Biochemist: What surface of the target does the binder cover?

Structural biologist: Largely hydrophobic faces of its helices, a strand edge and an extended tail. The target is a Streptomyces type II antitoxin of the prevent-host-death family.

Biochemist: Here is its sequence: MTAPKIEHEERIADVRNSFADAVGRARYSDETTVLTSRGKRVAVIVSLDFYERALAALGENRVLVDSES

And the starting binder, a 93-residue minibinder: LIKVKIDDLELEIEKIKEREEEFKPGVILVVIEYRIRTPDGKTLSEFLRGYDKKTKNSHVVVFIFTETPDGKKLLIMARFKNGKLRLRIFYLN

This is the structural model for those sequences.
Amino acid sequence: MTAPKIEHEERIADVRNSFADAVGRARYSDETTVLTSRGKRVAVIVSLDFYERALAALGENRVLVDSES
Amino acid sequence: LIKVKIDDLELEIEKIKEREEEFKPGVILVVIEYRIRTPDGKTLSEFLRGYDKKTKNSHVVVFIFTETPDGKKLLIMARFKNGKLRLRIFYLN
Repeated sequence: MTAPKIEHEERIADVRNSFADAVGRARYSDETTVLTSRGKRVAVIVSLDFYERALAALGENRVLVDSES
Repeated sequence: LIKVKIDDLELEIEKIKEREEEFKPGVILVVIEYRIRTPDGKTLSEFLRGYDKKTKNSHVVVFIFTETPDGKKLLIMARFKNGKLRLRIFYLN
């Protein structure tokens, strides 16, 4: 059962102006923000803790790419 | 422009816009909008991410779900760590 995790669905255009709110929800309440574009769900903003759990569940079938900056 | 080439997968990740946003007093996020496209210019997805201006690390991770024209379904996990954009890419099919 994956409820009762709270998901906030927002258009990318709307989150573009309030990214800090999505960060706060993730950090303090472990709530995700689902981003939509033209009616499609295209991305999710998640906490670092959720990310680490997802990596553990996915195992070693991944490719790591770092950019130089 | 960030270029990714893995086997027969080629992606270009382009920074579109950058701005700063106050998260709370004393903490500034650098928020960046990116576009993911194929080398022939087809846009696959757009995403936002942010990192802490002082620490140079993200406070969150963005999971991006997209599909290439040849039918590869991807999960891209994007964050900023130690001043670098870090991507982890998984095939879902």

What is the evidence?

Structural biologist: All structures and binding effects are computed with a model, not measured. Each step makes substitutions in the baseline, the best binder so far, and is compared with it.

Biochemist: What do histidine 59 to glutamine and glycine 83 to leucine do to complex formation?

Structural biologist: They are predicted to disfavour it. In a binder loop, Gln59 keeps histidine's hydrogen bond to target Arg27 but loses its packing on Val23. Leu83 gains a backbone hydrogen bond to target Ser69, while neighbouring Lys84 loses its salt bridge to target Glu68. Either substitution could be responsible.

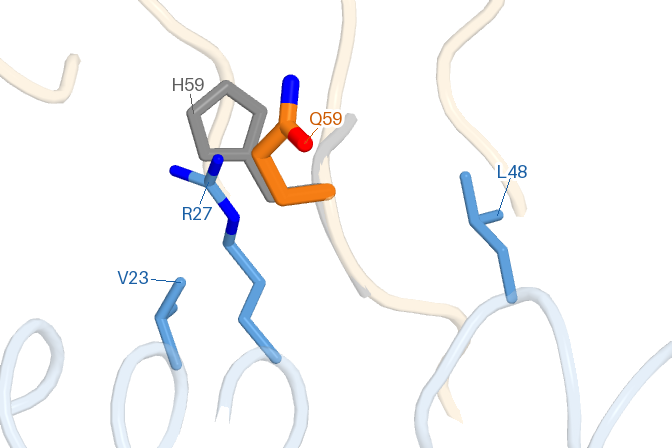
Histidine 59 to glutamine near target Val23 and Arg27, with the old side chain gray, the new one orange and target residues blue. Only one of the repeated predictions is pictured each time, with dashes for its possible hydrogen bonds; the description keeps to bonds found in a majority of the models.

Biochemist: Is binding lower or higher after phenylalanine 23 to leucine, histidine 59 to proline and arginine 79 to asparagine?

Structural biologist: Neither, by prediction. The smaller Leu23 still covers target Ala20, Val23 and Tyr28 but misses Gly24 and Arg27. Pro59 packs like histidine without the hydrogen bond, and Asn79 leaves target Tyr51. These contacts seem dispensable, though a new salt bridge from binder Glu46 to target Arg16 may compensate.

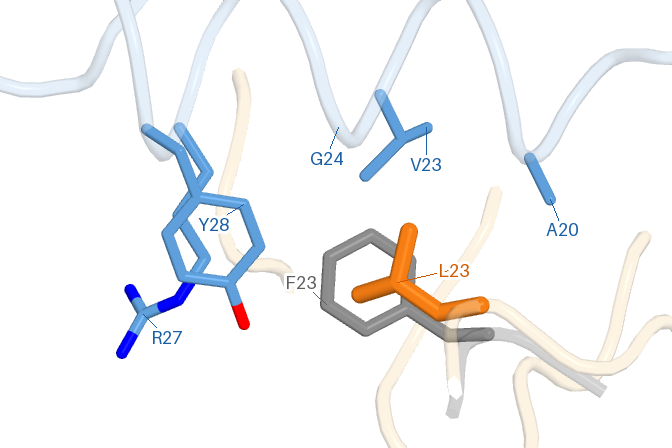
Phenylalanine 23 to leucine, with target Ala20, Val23, Arg27 and Tyr28.

Biochemist: Could glutamate 22 to phenylalanine and leucine 87 to methionine boost affinity?

Structural biologist: No, predicted binding stays level. Either residue at 22 only grazes target Ala20. Met87 loses leucine's backbone hydrogen bond to target Val65 but still packs against it, as suits another hydrophobic chain.

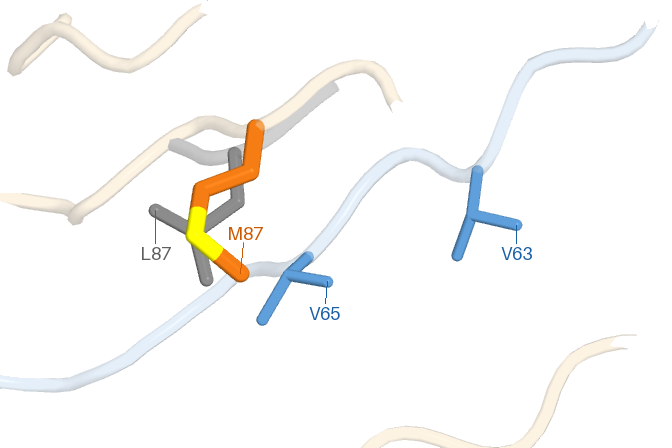
Leucine 87 to methionine, with target Val63 and Val65.

Biochemist: Is the binder improved by arginine 19 to valine, phenylalanine 23 to glutamate and glutamate 46 to tryptophan?

Structural biologist: Apparently not; the prediction hardly moves. Val19 drops a hydrogen bond to the backbone of target Arg16, and Trp46 merely brushes target Ile12. Glu23 trades packing on target Ala20 and Val23 for a salt bridge to Arg27 and a hydrogen bond to Tyr28, plausibly an even exchange.

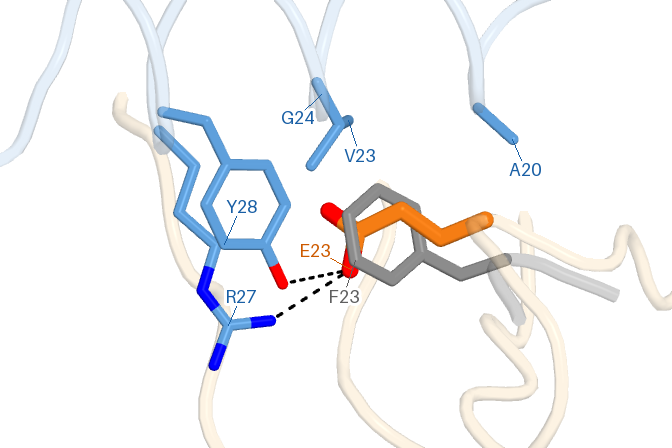
Phenylalanine 23 to glutamate, with target Val23, Arg27 and Tyr28.

Biochemist: How does the complex fare with glutamate 21 to histidine and leucine 29 to histidine?

Structural biologist: Its formation is predicted to be disfavoured. Binder Glu21 hydrogen-bonds to the backbone of target Phe19 and Ala20, whereas His21 only packs on Ala20. Leu29 covers target Ala20 and Val23, which the more polar His29 largely abandons. Both weaken contact with one helix, so either may contribute.

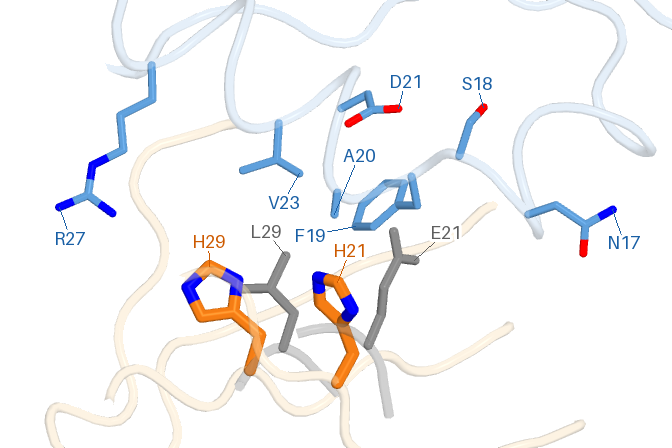
Glutamate 21 and leucine 29, each to histidine, with target Phe19, Ala20 and Val23.

Biochemist: Does binding rise or fall after leucine 1 to serine, lysine 5 to arginine and glutamate 21 to glutamine?

Structural biologist: It rises in the model, and this becomes the baseline. Position 1 makes no stable contact either way, and Arg5 just reaches target Val63. Gln21 keeps the hydrogen bonds to the backbone of target Phe19 and Ala20 and adds one to Arg16. An amide can donate as well as accept, which may explain the gain, although it is not tested alone.

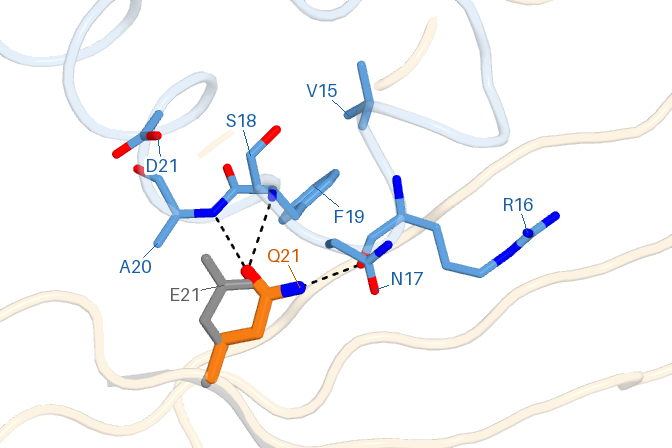
Glutamate 21 to glutamine, with target Arg16, Phe19 and Ala20.

Biochemist: Might lysine 17 to aspartate and valine 61 to glycine strengthen binding?

Structural biologist: No, it is expected to stay level. Asp17 removes a positive charge near target Arg16 but scarcely contacts it. Gly61 keeps the strand's backbone pairing with target Val46 and gives up valine's packing on Tyr51. Binder Arg88 also leaves Tyr51, while binder Arg79 gains a salt bridge to target Glu52.

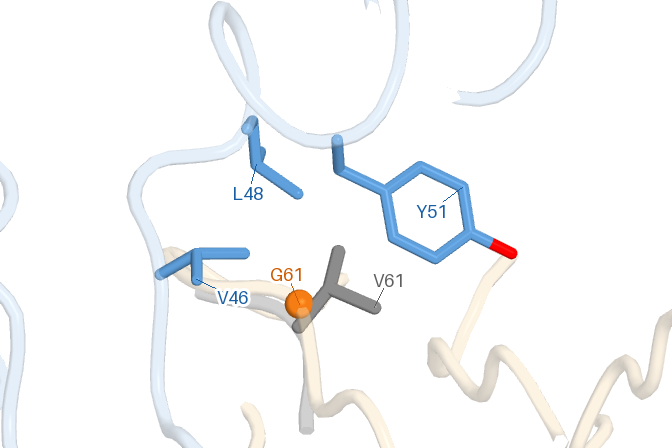
Valine 61 to glycine, with target Val46, Leu48 and Tyr51.

Biochemist: Do valine 31 to leucine, leucine 75 to arginine and leucine 85 to phenylalanine improve the binder?

Structural biologist: It appears not; predicted binding worsens sharply. Leu31 still packs on target Phe19. Arg75 loses a faint contact with target Leu58, and Phe85 loses backbone pairing with Ser67. Those small changes hardly explain the drop; extra bulk or charge might strain the binder's own sheet.

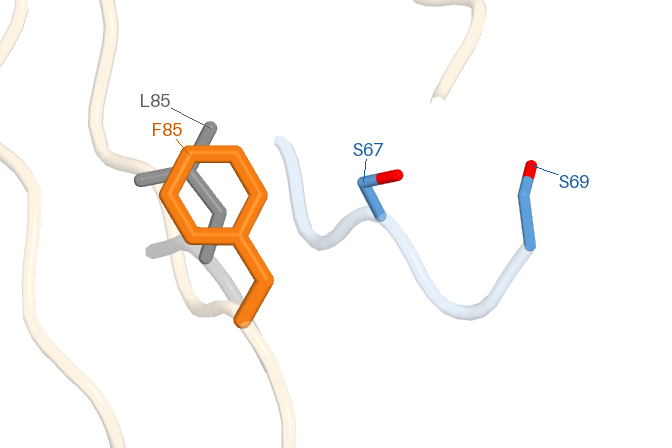
Leucine 85 to phenylalanine, with target Ser67 and Ser69.

Biochemist: What is expected of the complex with arginine 49 to aspartate and valine 61 to glycine?

Structural biologist: Its formation is predicted to be favoured, and both enter the baseline. Asp49, like arginine, only skims target Phe19. Gly61 again keeps its pairing with target Val46 and leaves Tyr51, while binder Leu48 and Met77 reach target Leu35 and Ala54, respectively. Since glycine gives no gain alongside Asp17, Asp49 may matter, but its contacts do not show why.

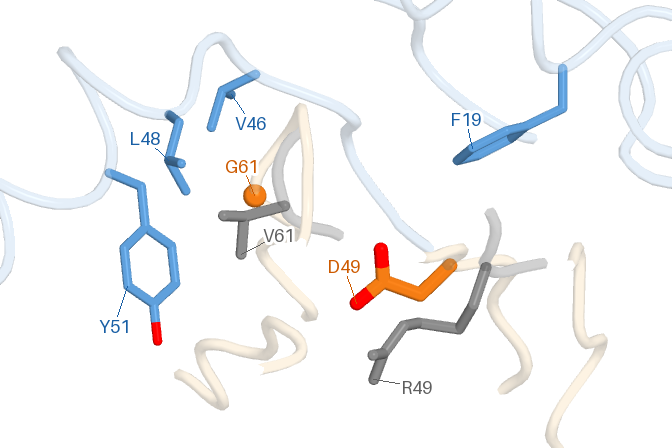
Valine 61 to glycine and arginine 49 to aspartate, with target Phe19, Val46 and Tyr51.

Biochemist: Is binding lower or higher with lysine 17 to arginine, leucine 87 to aspartate and phenylalanine 90 to leucine?

Structural biologist: Far lower by prediction, with no reliable placement of the binder. In the baseline, Leu87 packs on target Val65, and Phe90 on Leu55, Leu58 and Asn61. A carboxylate and a smaller side chain would plausibly serve these mostly hydrophobic sites poorly, and Arg17 retains the positive charge near target Arg16. Their effects cannot be separated.

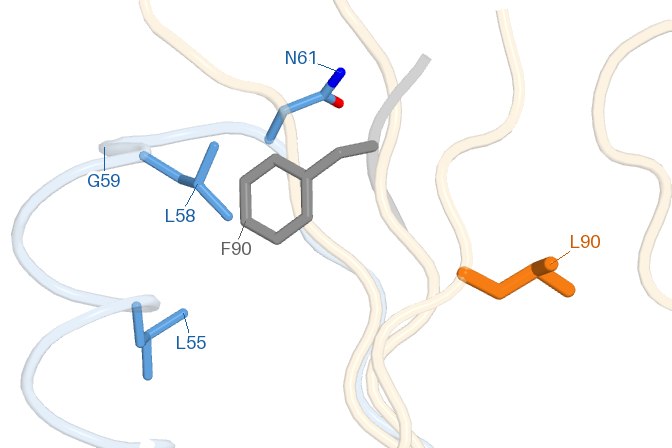
Phenylalanine 90 to leucine, overlaid on the baseline's pose, with target Leu55, Leu58 and Asn61.

Biochemist: Could histidine 59 to proline and isoleucine 89 to alanine raise affinity?

Structural biologist: No, computed binding holds steady. Pro59 keeps target Val23 but loses Arg27. Ala89 replaces isoleucine's glancing contacts with a backbone hydrogen bond to target Arg62, which also gains a salt bridge from binder Asp7. With proline tolerated twice, histidine's hydrogen bond looks optional.

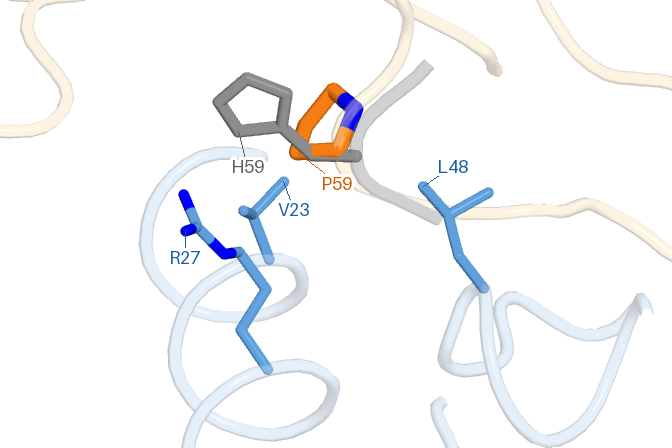
Histidine 59 to proline, with target Val23 and Arg27.

Biochemist: Is the binder better with lysine 24 to isoleucine, phenylalanine 63 to valine and leucine 85 to methionine?

Structural biologist: Seemingly not; the prediction is much the same. Ile24 loses a slight contact with target Tyr28. Val63 keeps backbone pairing with target Val44 but sheds the ring's packing on Val46, Phe50, Tyr51 and Ala54. That loss is surprisingly cheap, perhaps offset by Met85 pairing with the backbone of target Ser67.

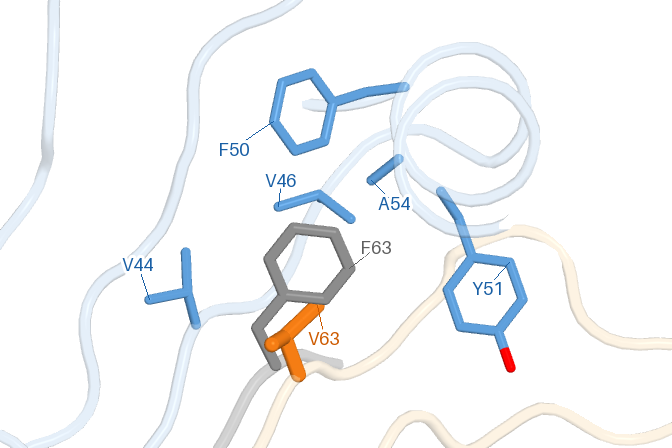
Phenylalanine 63 to valine, with target Val44, Val46, Phe50, Tyr51 and Ala54.

Biochemist: How do isoleucine 6 to tyrosine and lysine 24 to histidine affect complex formation?

Structural biologist: They are predicted to leave it unaffected. Tyr6 loses a marginal contact with target Val63. His24 packs on and hydrogen-bonds to target Tyr28, which lysine only brushes, but binder Leu87 slips off target Val65, so the changes may cancel.

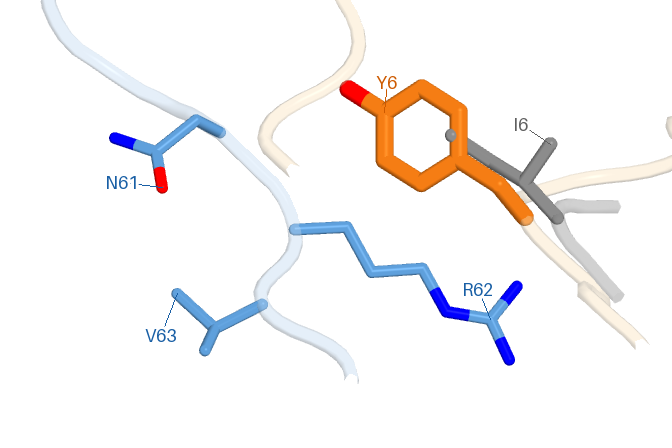
Isoleucine 6 to tyrosine, with target Asn61, Arg62 and Val63.

Biochemist: Does binding go down or up after phenylalanine 23 to glutamate and leucine 48 to proline?

Structural biologist: Neither; it is modelled as essentially the same. Glu23 again swaps broad packing for polar bonds to target Arg27 and Tyr28. Pro48 loses target Val15 and Arg16 but still meets Ile12, Phe19 and Leu35, so its nonpolar ring may cover enough of that patch.

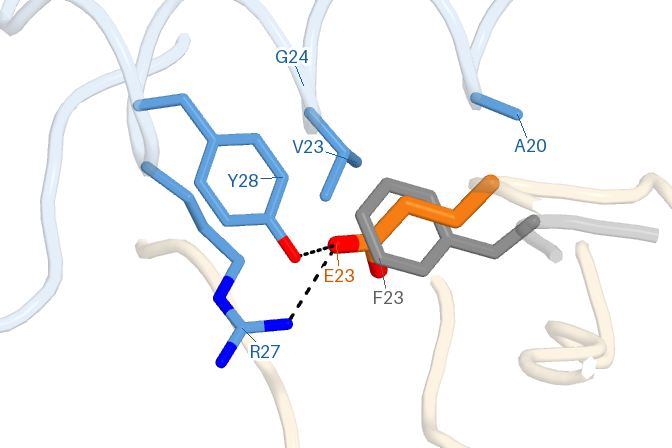
Phenylalanine 23 to glutamate, with target Ala20, Val23, Arg27 and Tyr28.

Biochemist: Could lysine 84 to tyrosine and arginine 88 to tyrosine boost binding?

Structural biologist: No, they are predicted to reduce it greatly, leaving no trustworthy pose. In the baseline, Lys84 only grazes target Ser67, while Arg88 lies against Leu55, Arg62 and Leu64. A rigid ring may fit poorly where that flexible chain runs, but Tyr84 could also be responsible.

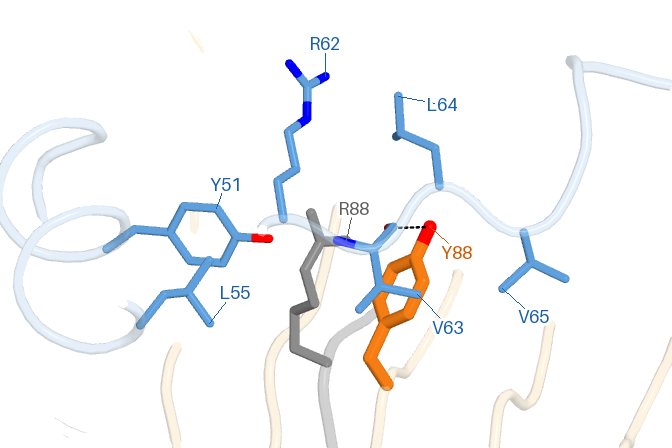
Arginine 88 to tyrosine, with target Leu55, Arg62 and Leu64.

Biochemist: Do valine 60 to tryptophan, alanine 78 to isoleucine and leucine 85 to serine make a better binder?

Structural biologist: It appears not; predicted binding barely changes. Trp60 keeps target Val23 and exchanges Ile45 for Phe19, suggesting this loop has room for bulk. Position 78 stays at the fringe of target Tyr51. Ser85, replacing leucine's light contacts, hydrogen-bonds to target Ser69 without a net gain.

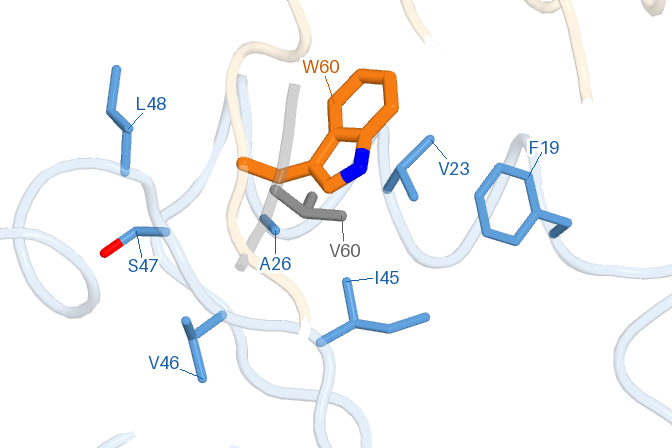
Valine 60 to tryptophan, with target Phe19, Val23 and Ile45.

Biochemist: What happens to complex formation with glutamate 22 to tyrosine and arginine 88 to glutamine?

Structural biologist: It is predicted to be unaffected. Position 22 again hardly meets target Ala20. Gln88 keeps the packing on target Leu55 and Leu64, leaves the positively charged Arg62 and hydrogen-bonds to Tyr51. Shape may therefore matter more than charge here.

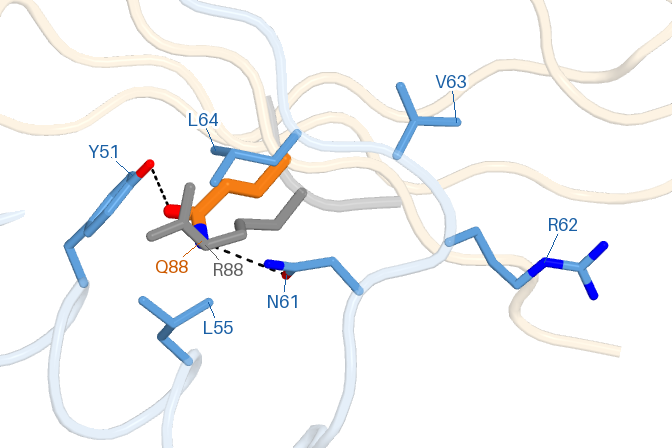
Arginine 88 to glutamine, with target Tyr51, Leu55, Arg62 and Leu64.

Biochemist: Which design is best overall?

Structural biologist: The one carrying Ser1, Arg5, Gln21, Asp49 and Gly61. Its interface is confidently modelled, and it is predicted to bind far better than the start: SIKVRIDDLELEIEKIKEREQEFKPGVILVVIEYRIRTPDGKTLSEFLDGYDKKTKNSHVGVFIFTETPDGKKLLIMARFKNGKLRLRIFYLN

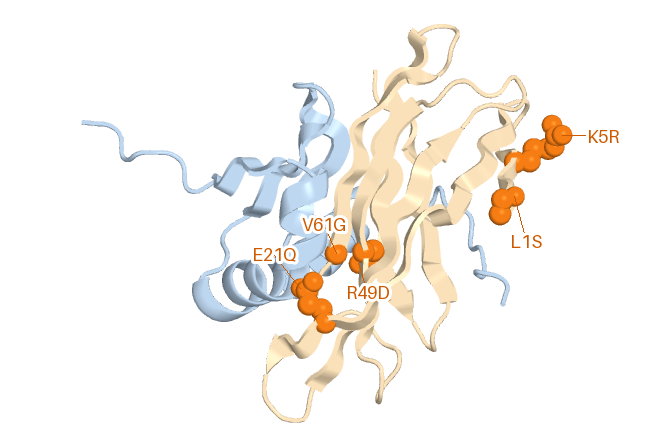
The whole final complex, with the target pale blue, the binder pale orange and side chains that differ from the start as orange spheres.

Biochemist: So what does this target want from a binder?

Structural biologist: The predictions favour backbone pairing from binder positions 61 and 63 to target Val46 and Val44, with glycine sufficient at 61. Around target Phe19 and Val23, they favour nonpolar residues at binder 29, 31, 48 and 60, and glutamine at 21 to hydrogen-bond with the target backbone. Binder 23 can offer either packing or a carboxylate for target Arg27. Aspartate at 49 accompanies a gain that remains unexplained.

Toward the target's tail, they favour leucine or methionine at binder 87 against Val65, a flexible arginine or glutamine at 88 against Leu55 and Leu64, and keeping Phe90 over Leu55 and Leu58.

The combinations to avoid are Leu31 with Arg75 and Phe85, Arg17 with Asp87 and Leu90, and Tyr84 with Tyr88. Histidines at 21 and 29, and Gln59 with Leu83, carry smaller predicted costs. Each warning applies to the group, since none of those substitutions is tested alone.